Nanobody design against 13423_t:CDS:1 from Acaulospora morrowiae

The target is the protein 13423_t:CDS:1 from the fungus Acaulospora morrowiae, or possibly one domain of it. The site consists mainly of β-strands, bordered by helices and loops, and mixes hydrophobic with charged side chains.

Target sequence: MDCHSKTYNLDEIPYEFHLLIRGSQSGFDRDAFWRFCDGCSNTVVVMRIRGSDEIIGGYNPLEWKSKKNSYLYTNNSFVFSLKNGEQNSIISRLRNGQASRAIYSSRAYGPRFARQDIFMENNFNSKNCKCICESYEVPIRNTSEKFSVDEYEVFKVYKKFDVCSPTVYRPVVG

The binder is a nanobody of 113 residues, numbered sequentially rather than by an antibody scheme.

Starting sequence: EVQLVESGGGVVQPGGSLRLSCVASRISSNLIGVAWYRQTPGNQRDWLATILGAILRLYADSVKGRFTVSRDNAKNTVYLQMNSLRPEDTALYYCRDKDNDYWGQGTLVTVSS

Backbone model:
Amino acid sequence: MDCHSKTYNLDEIPYEFHLLIRGSQSGFDRDAFWRFCDGCSNTVVVMRIRGSDEIIGGYNPLEWKSKKNSYLYTNNSFVFSLKNGEQNSIISRLRNGQASRAIYSSRAYGPRFARQDIFMENNFNSKNCKCICESYEVPIRNTSEKFSVDEYEVFKVYKKFDVCSPTVYRPVVG
Amino acid sequence: EVQLVESGGGVVQPGGSLRLSCVASRISSNLIGVAWYRQTPGNQRDWLATILGAILRLYADSVKGRFTVSRDNAKNTVYLQMNSLRPEDTALYYCRDKDNDYWGQGTLVTVSS
């Protein structure tokens, strides 16, 4: 397979993003998260933090499993921060030796990356969320205070055809 | 069935500003994700910016700090605010529905003295 080495922003990469849940439409509680996201893999969680310009989130390549009640192994998850209007992005990957704690998957909580690197507890809009740098190597917030989200969204990410190979485009329907 | 309509292009001096609009032509359209591109003659389309859902706003390095995407949900319209325009920003500008792979017809922006 012949691939070019290329740096992409999330949107430059040939991926499709499909909305699974938006908090303001479906709820800011764990039951809503699991109703729409249980069984889904390759997801991005994005949060807008109340009272600040912070946008943070995480990528989970693995399937969210409401009944697993344990940590899941991956080297490929990350958490991130995007500042609105400034574009000062931070990507925080797992520390060496921490892949066995990358994602915690249990109906007892909402999205949870490691123990509390991102930790969304019920209700997400009522100062019940945490972001504390432990297993992911770079802090994405300057504070460890609990926060409320004003909005959150979860997207399922689909890879388009391989950018290094000929692409078969379907005509636009409509 | 769904068409995107770009508007707001025109002629502006270097350092000027323009706001482009991207609106779905049919009422049932859901503009979950919209990406802006531009193209000069003989070149590929260059990605500029994307608005995805209620939160995500992403920008190419070439336009960070100068261009801003925004959304007016009541009008089902996405905007590209272009500030500090330069002659190299002269191009045909397109919006694309991220989820349904629809292209608009383009709106011409000319930056010249």
């Amino acid at each position: 397979m012949d691939c070019h080495s290329k740096t992409y922003n999330l949107d430059e990469i040939p991926y499709e993003f499909h909305l699974l849940i938006r908090g303001s439409q479906s709820g800011f509680d764990r039951d809503a998260f699991w109703r729409f996201c249980d069984g889904c893999s390759n997801t991005v969680v994005v949060m807008r933090i109340r009272g600040s310009d912070e946008i943070i989130g995480g990528y989970n390549p693995l399937e969210w499993k409401s009944k697993k009640n344990s940590y899941l192994y991956t080297n490929n998850s990350f958490v991130f921060s995007l500042k609105n209007g400034e574009q000062n992005s931070i990507i925080s990957r797992l520390r060496n030796g921490q892949a066995s704690r990358a994602i915690y998957s249990s109906r007892a909580y909402g999205p949870r990356f490691a123990r509390q690197d991102i930790f969304m507890e019920n209700n997400f809009n009522s100062k019940n969320c945490k972001c504390i740098c432990e297993s992911y190597e770079v802090p994405i917030r300057n504070t460890s205070e609990k926060f409320s989200v004003d909005e959150y969204e979860v997207f399922k990410v689909y890879k388009k055809f391989d950018v290094c190979s000929p692409t078969v485009y379907r005509p636009v329907v409509g | 069935e769904v068409q995107l309509v770009e508007s707001g292009g025109g002629v502006v001096q270097p350092g000027g500003s323009l706001r482009l609009s991207c609106v779905a032509s049919r009422i049932s359209s859901n503009l979950i994700g919209v990406a802006w591109y531009r193209q000069t003659p003989g070149n590929q389309r260059d990605w500029l910016a994307t608005i995805l859902g209620a939160i995500l706003r992403l920008y190419a390095d070439s336009v960070k700090g100068r261009f801003t995407v925004s959304r007016d949900n009541a009008k089902n319209t996405v905007y590209l605010q272009m500030n500090s325009l330069r002659p190299e920003d002269t191009a045909l500008y397109y919006c694309r529905d991220k989820d349904n792979d629809y292209w608009g017809q383009g709106t011409l922006v000319t930056v010249s003295s």

Nothing here has been measured, and all structures and effects on binding are computed predictions. Each trial edits the baseline, the best design so far, and is compared with it.

1. G53F and A54Y in CDR2 accompany Y102H in CDR3. Gly53 grazes target Arg22, Glu153 and Phe155, Ala54 rests on Arg22 and forms backbone hydrogen bonds to Arg48 and Glu153, and Tyr102 has no stable contact. The modelled interface deteriorates sharply, and no reliable pose emerges. Two aromatic rings may be too bulky for this close approach.

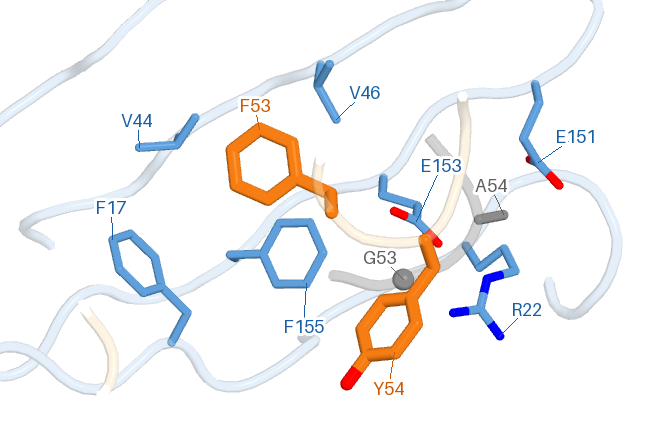
G53F and A54Y near target Arg22, Glu153 and Phe155, with old side chains gray, new ones orange and target residues blue. These views use one predicted model apiece and draw its polar contacts as dashes; the text follows the consensus of the predictions, so the two can differ.

2. N100Y replaces a CDR3 asparagine that has no steady contact. The modelled interface is essentially unchanged in quality, so the baseline stands. The pose shifts and binder Lys64 gains a salt bridge to target Glu86, but the tyrosine finds no lasting partner.

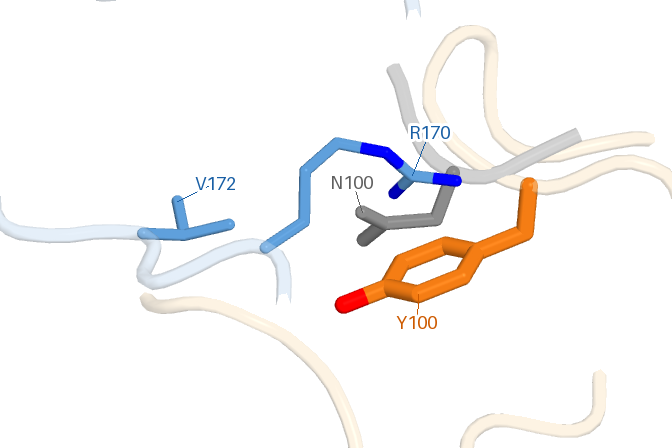
N100Y with target Arg170 and Val172.

3. N100K places a positive charge at the same unengaged position. The modelled interface is neither better nor worse, and the edit is dropped. Despite a shift in pose, the lysine also stays free, suggesting that this position lies outside the interface.

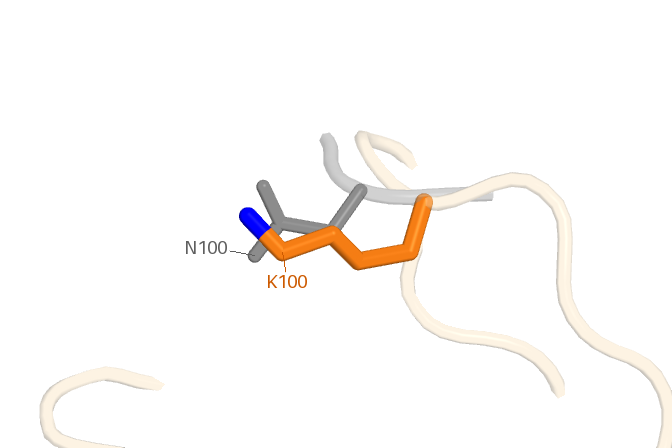
Close-up of N100K in the binder.

4. I32L and G33Y in CDR1 are combined with A54S. Ile32 only brushes target Leu19 and Arg22, Gly33 has no steady contact, and Ala54 lies against Arg22. The modelled interface improves, and all three edits enter the baseline. In a shifted pose, Leu32 packs against target Phe17, His18, Leu19 and Phe155, and Tyr33 against Phe17. Ser54 keeps both backbone bonds and adds a hydrogen bond to Arg22. Binder Asp99 now bonds to the Phe17 backbone, while binder Arg71 approaches the like-charged Arg22. Fuller burial of the hydrophobic patch is a likely benefit, though no edit can be credited alone.

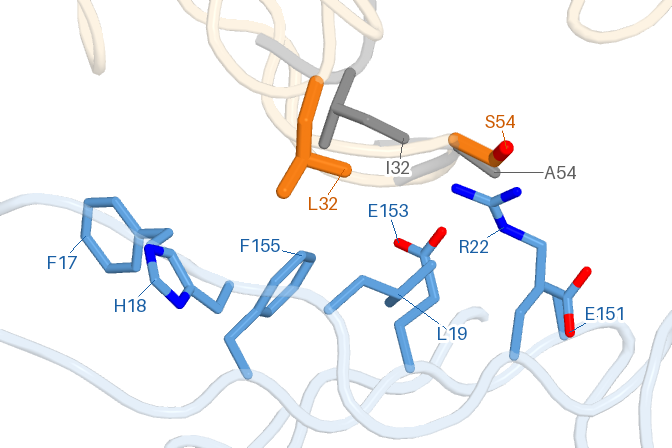
I32L and A54S among target Phe17, His18, Leu19, Arg22 and Phe155.

5. I55T shortens a CDR2 isoleucine nestled among target Val46, Met47, Arg48, Ile55, Glu151, Tyr152 and Glu153. On its own, this edit makes the modelled interface deteriorate. The threonine gains hydrogen bonds to Glu153 but loses target Met47, Arg48 and Ile55. The new bonds apparently cannot repay the loss of a well-filled pocket.

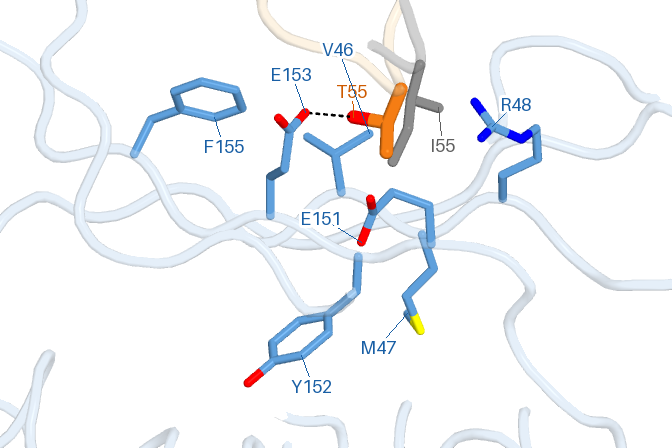
I55T beside target Val46, Met47, Arg48 and Glu153.

6. L52V, S54H and I55L all alter CDR2. Leu52 covers target Phe17 and Phe155, Ser54 bonds to Arg22, Arg48 and Glu153, and binder Ile55 fills its pocket. The modelled interface deteriorates. Val52 retains both phenylalanines, but His54 loses the backbone bond to Arg48, and Leu55, though gaining one to Glu153, misses target Ile55. As the pose moves, binder Leu32 leaves His18 and Phe155, and Leu56 leaves Val46. Shape seems to matter as well as hydrophobicity.

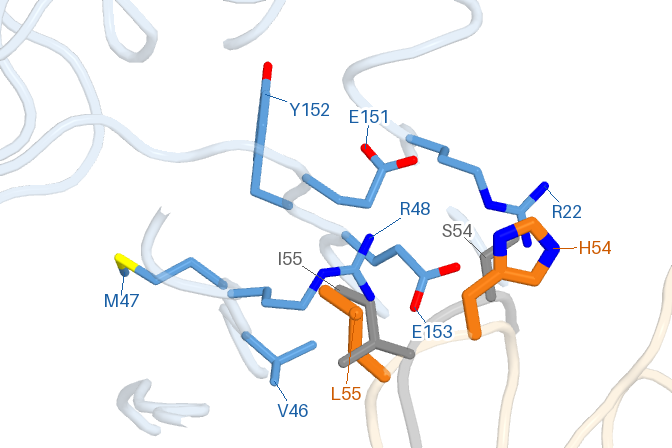
S54H and I55L with target Arg22, Val46, Arg48 and Glu153.

7. L32N, G53S and D99Q span all three loops. Leu32 sits on the patch around target Phe17, Gly53 skims Arg22, Glu153 and Phe155, and Asp99 touches Glu16 and bonds to the Phe17 backbone. Together the edits cause the modelled interface to deteriorate. Asn32 and Gln99 hold no steady contacts, and although Ser53 bonds to Glu153, Ser54 loses its hydrogen bonds. The shifted pose brings gains elsewhere, which appear too small to compensate.

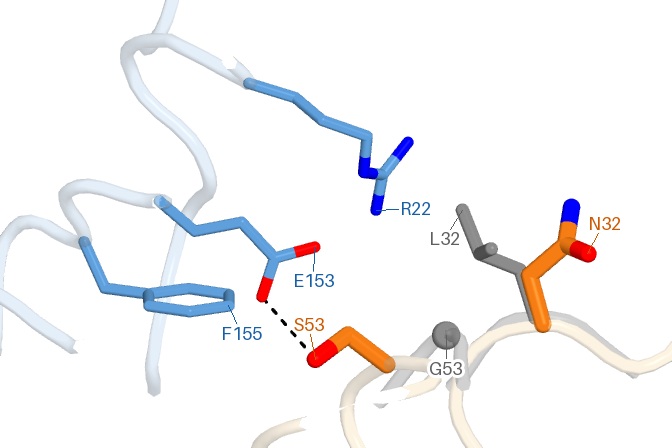
L32N and G53S, with target Arg22, Glu153 and Phe155.

8. D99N neutralizes the aspartate that lies against target Glu16 and bonds to the Phe17 backbone. The modelled interface improves, and Asn99 joins the baseline. Both contacts persist, so the likely gain is relief from repulsion by Glu16. Glutamine in trial 7 is also neutral, but it is longer and comes with other edits.

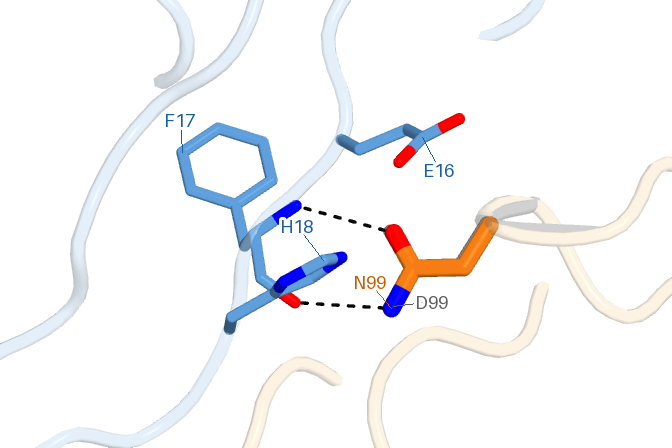
D99N alongside target Glu16, Phe17 and His18.

9. N100Y is repeated on the new baseline, where Asn100 still has no stable partner. The modelled interface holds level, and the asparagine is kept. The ring merely grazes target His18, probably too lightly to matter.

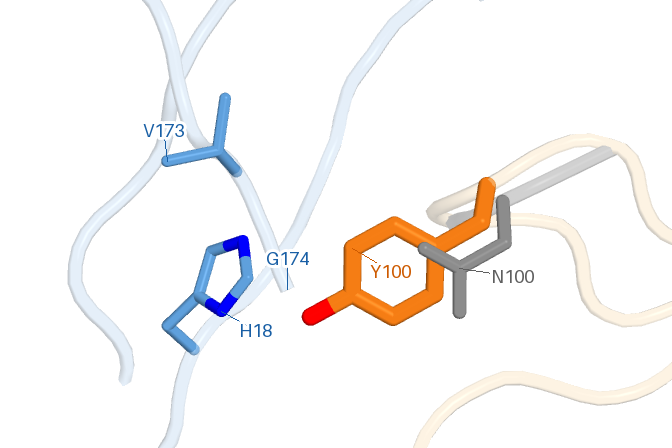
N100Y with target His18, Val173 and Gly174.

10. Y33N, L52E and Y59R are made together. Tyr33 and Leu52 both pack against target Phe17, Leu52 also meets Phe155, and Tyr59 lightly touches Glu86. A steep deterioration of the modelled interface follows, with no dependable pose. An amide and a carboxylate are presumably poor covers for the two phenylalanines.

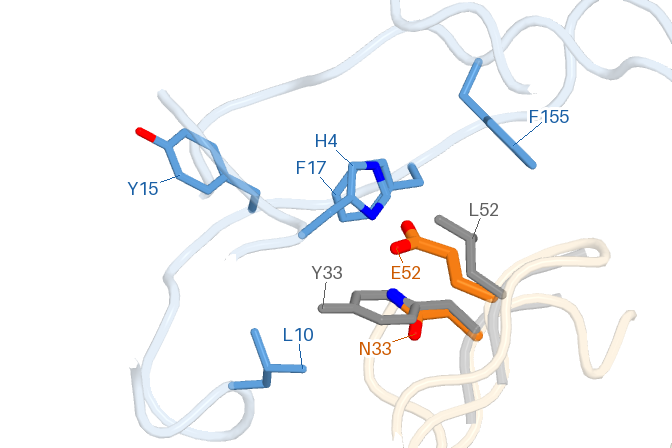
Y33N and L52E, superposed on the baseline pose, near target Phe17 and Phe155.

11. G53P comes with R57T and D101T. Gly53 lies just within reach of target Arg22, Glu153 and Phe155, while Arg57 and Asp101 have no steady contacts. The modelled interface deteriorates severely, and the binder cannot be placed with confidence. Proline may force a backbone shape that unseats CDR2, although its effect is not isolated.

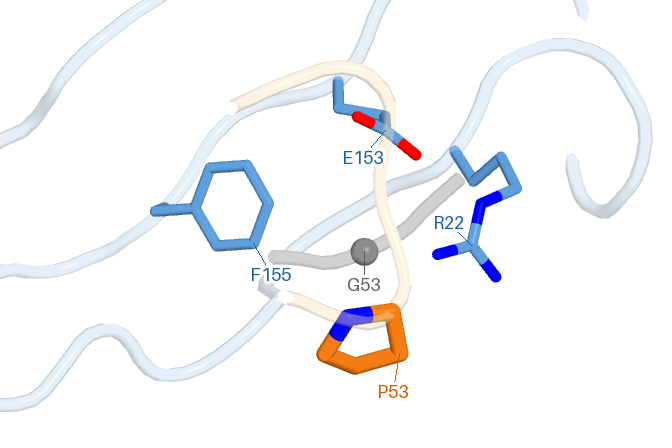
G53P beside target Arg22, Glu153 and Phe155.

12. Y33M, I55D and L58I replace the residues on target Phe17, in the Val46 pocket and on Leu10, respectively. The modelled interface deteriorates greatly, leaving no trustworthy pose. Aspartate is the likeliest cause, since it would bury a negative charge beside target Glu151 and Glu153.

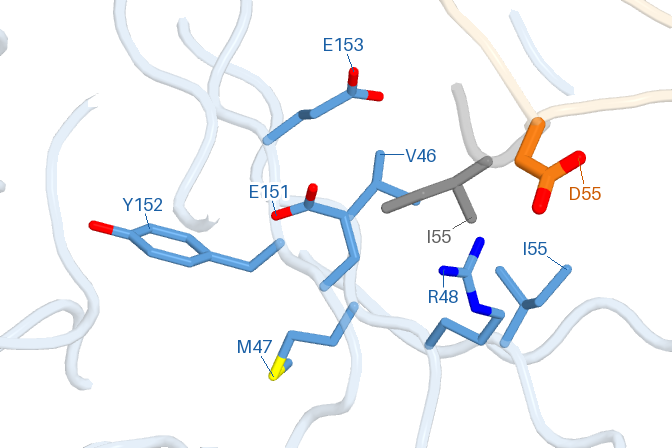
I55D, superposed on the baseline pose, among target Val46, Arg48, Glu151 and Glu153.

13. G53S is joined by K98D and D101L. Gly53 has only glancing contacts and Asp101 no steady ones, whereas Lys98 packs against target Asp11 and forms hydrogen bonds with Leu10 and Lys160. Here the modelled interface deteriorates sharply. Ser53 bonds to Glu153 and Leu101 stays free, but Asp98 only brushes Ile13 and Lys160. The pose shifts, taking binder Leu32 off His18, Leu19 and Phe155. Reversing the charge beside Asp11 plausibly contributes.

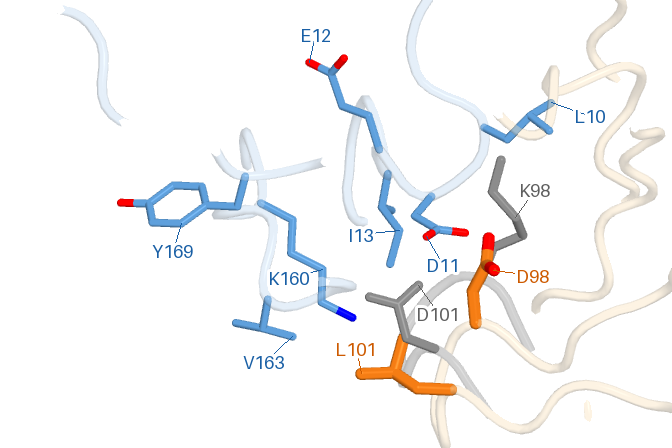
K98D and D101L, with target Leu10, Asp11, Ile13 and Lys160.

14. L56H alters a leucine resting on target Val46 and Leu82. The modelled interface deteriorates with this single edit. Histidine keeps only Leu82, and binder Leu58 loses target Leu10. A flat, polar ring probably fits this aliphatic surface less well.

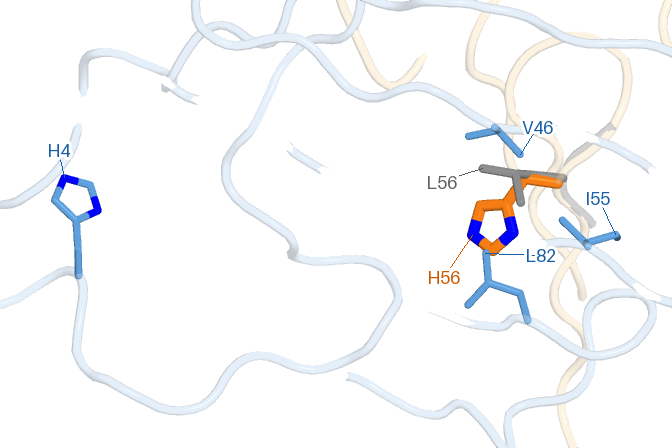
L56H near target Val46, Ile55 and Leu82.

15. Y59R, R96K and N99W are combined. Tyr59 grazes target Glu86, Arg96 lies near the like-charged Lys160 and Arg170, and Asn99 holds Glu16 and the Phe17 backbone. The modelled interface deteriorates by a wide margin. In a different pose, Arg59 and Lys96 have no steady contacts, and Trp99 packs against Phe17 and Val44 without the hydrogen bond. Its bulk may be incompatible with the earlier arrangement.

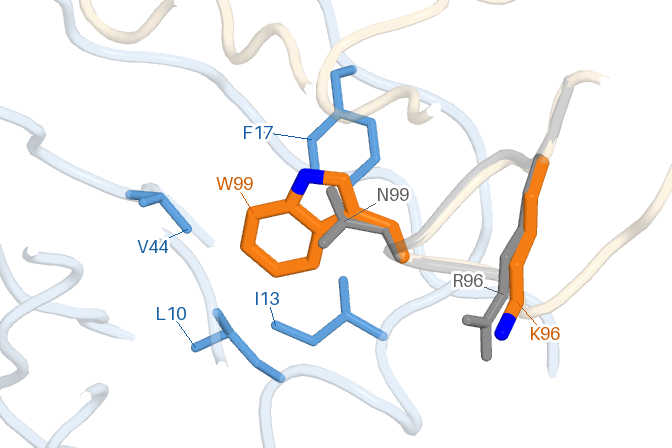
R96K and N99W, with target Leu10, Ile13, Phe17 and Val44.

The best design is that of trial 8, carrying I32L, G33Y, A54S and D99N. Its modelled interface is confidently predicted and much improved over the start.

Final sequence: EVQLVESGGGVVQPGGSLRLSCVASRISSNLLYVAWYRQTPGNQRDWLATILGSILRLYADSVKGRFTVSRDNAKNTVYLQMNSLRPEDTALYYCRDKNNDYWGQGTLVTVSS

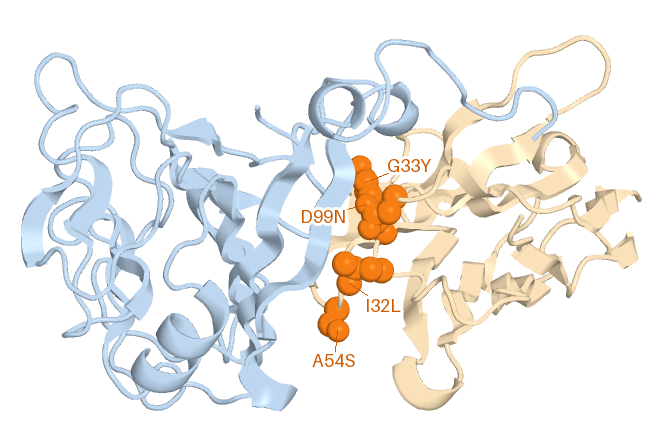
The final complex, with the target pale blue, the binder pale orange and side chains that differ from the start as orange spheres.

The predictions favor hydrophobic cover for two target surfaces. Binder Leu32, Tyr33 and Leu52 cover the patch around Phe17, Leu19 and Phe155, while binder Ile55 fills the pocket at Val46 and Leu56 bridges Val46 and Leu82. Around these, the preferred residues are a small hydrogen-bonding serine at 54 facing target Arg22, a compact neutral amide at 99 beside Glu16, and lysine at 98 near Asp11. Position 100 makes little difference.

Single edits argue against threonine at 55, histidine at 56 and a negative charge at 99. Combined edits suggest, less firmly, keeping Gly53 and avoiding bulk at 54 and 99, small polar residues at 32 and 33, and acids at 52, 55 and 98.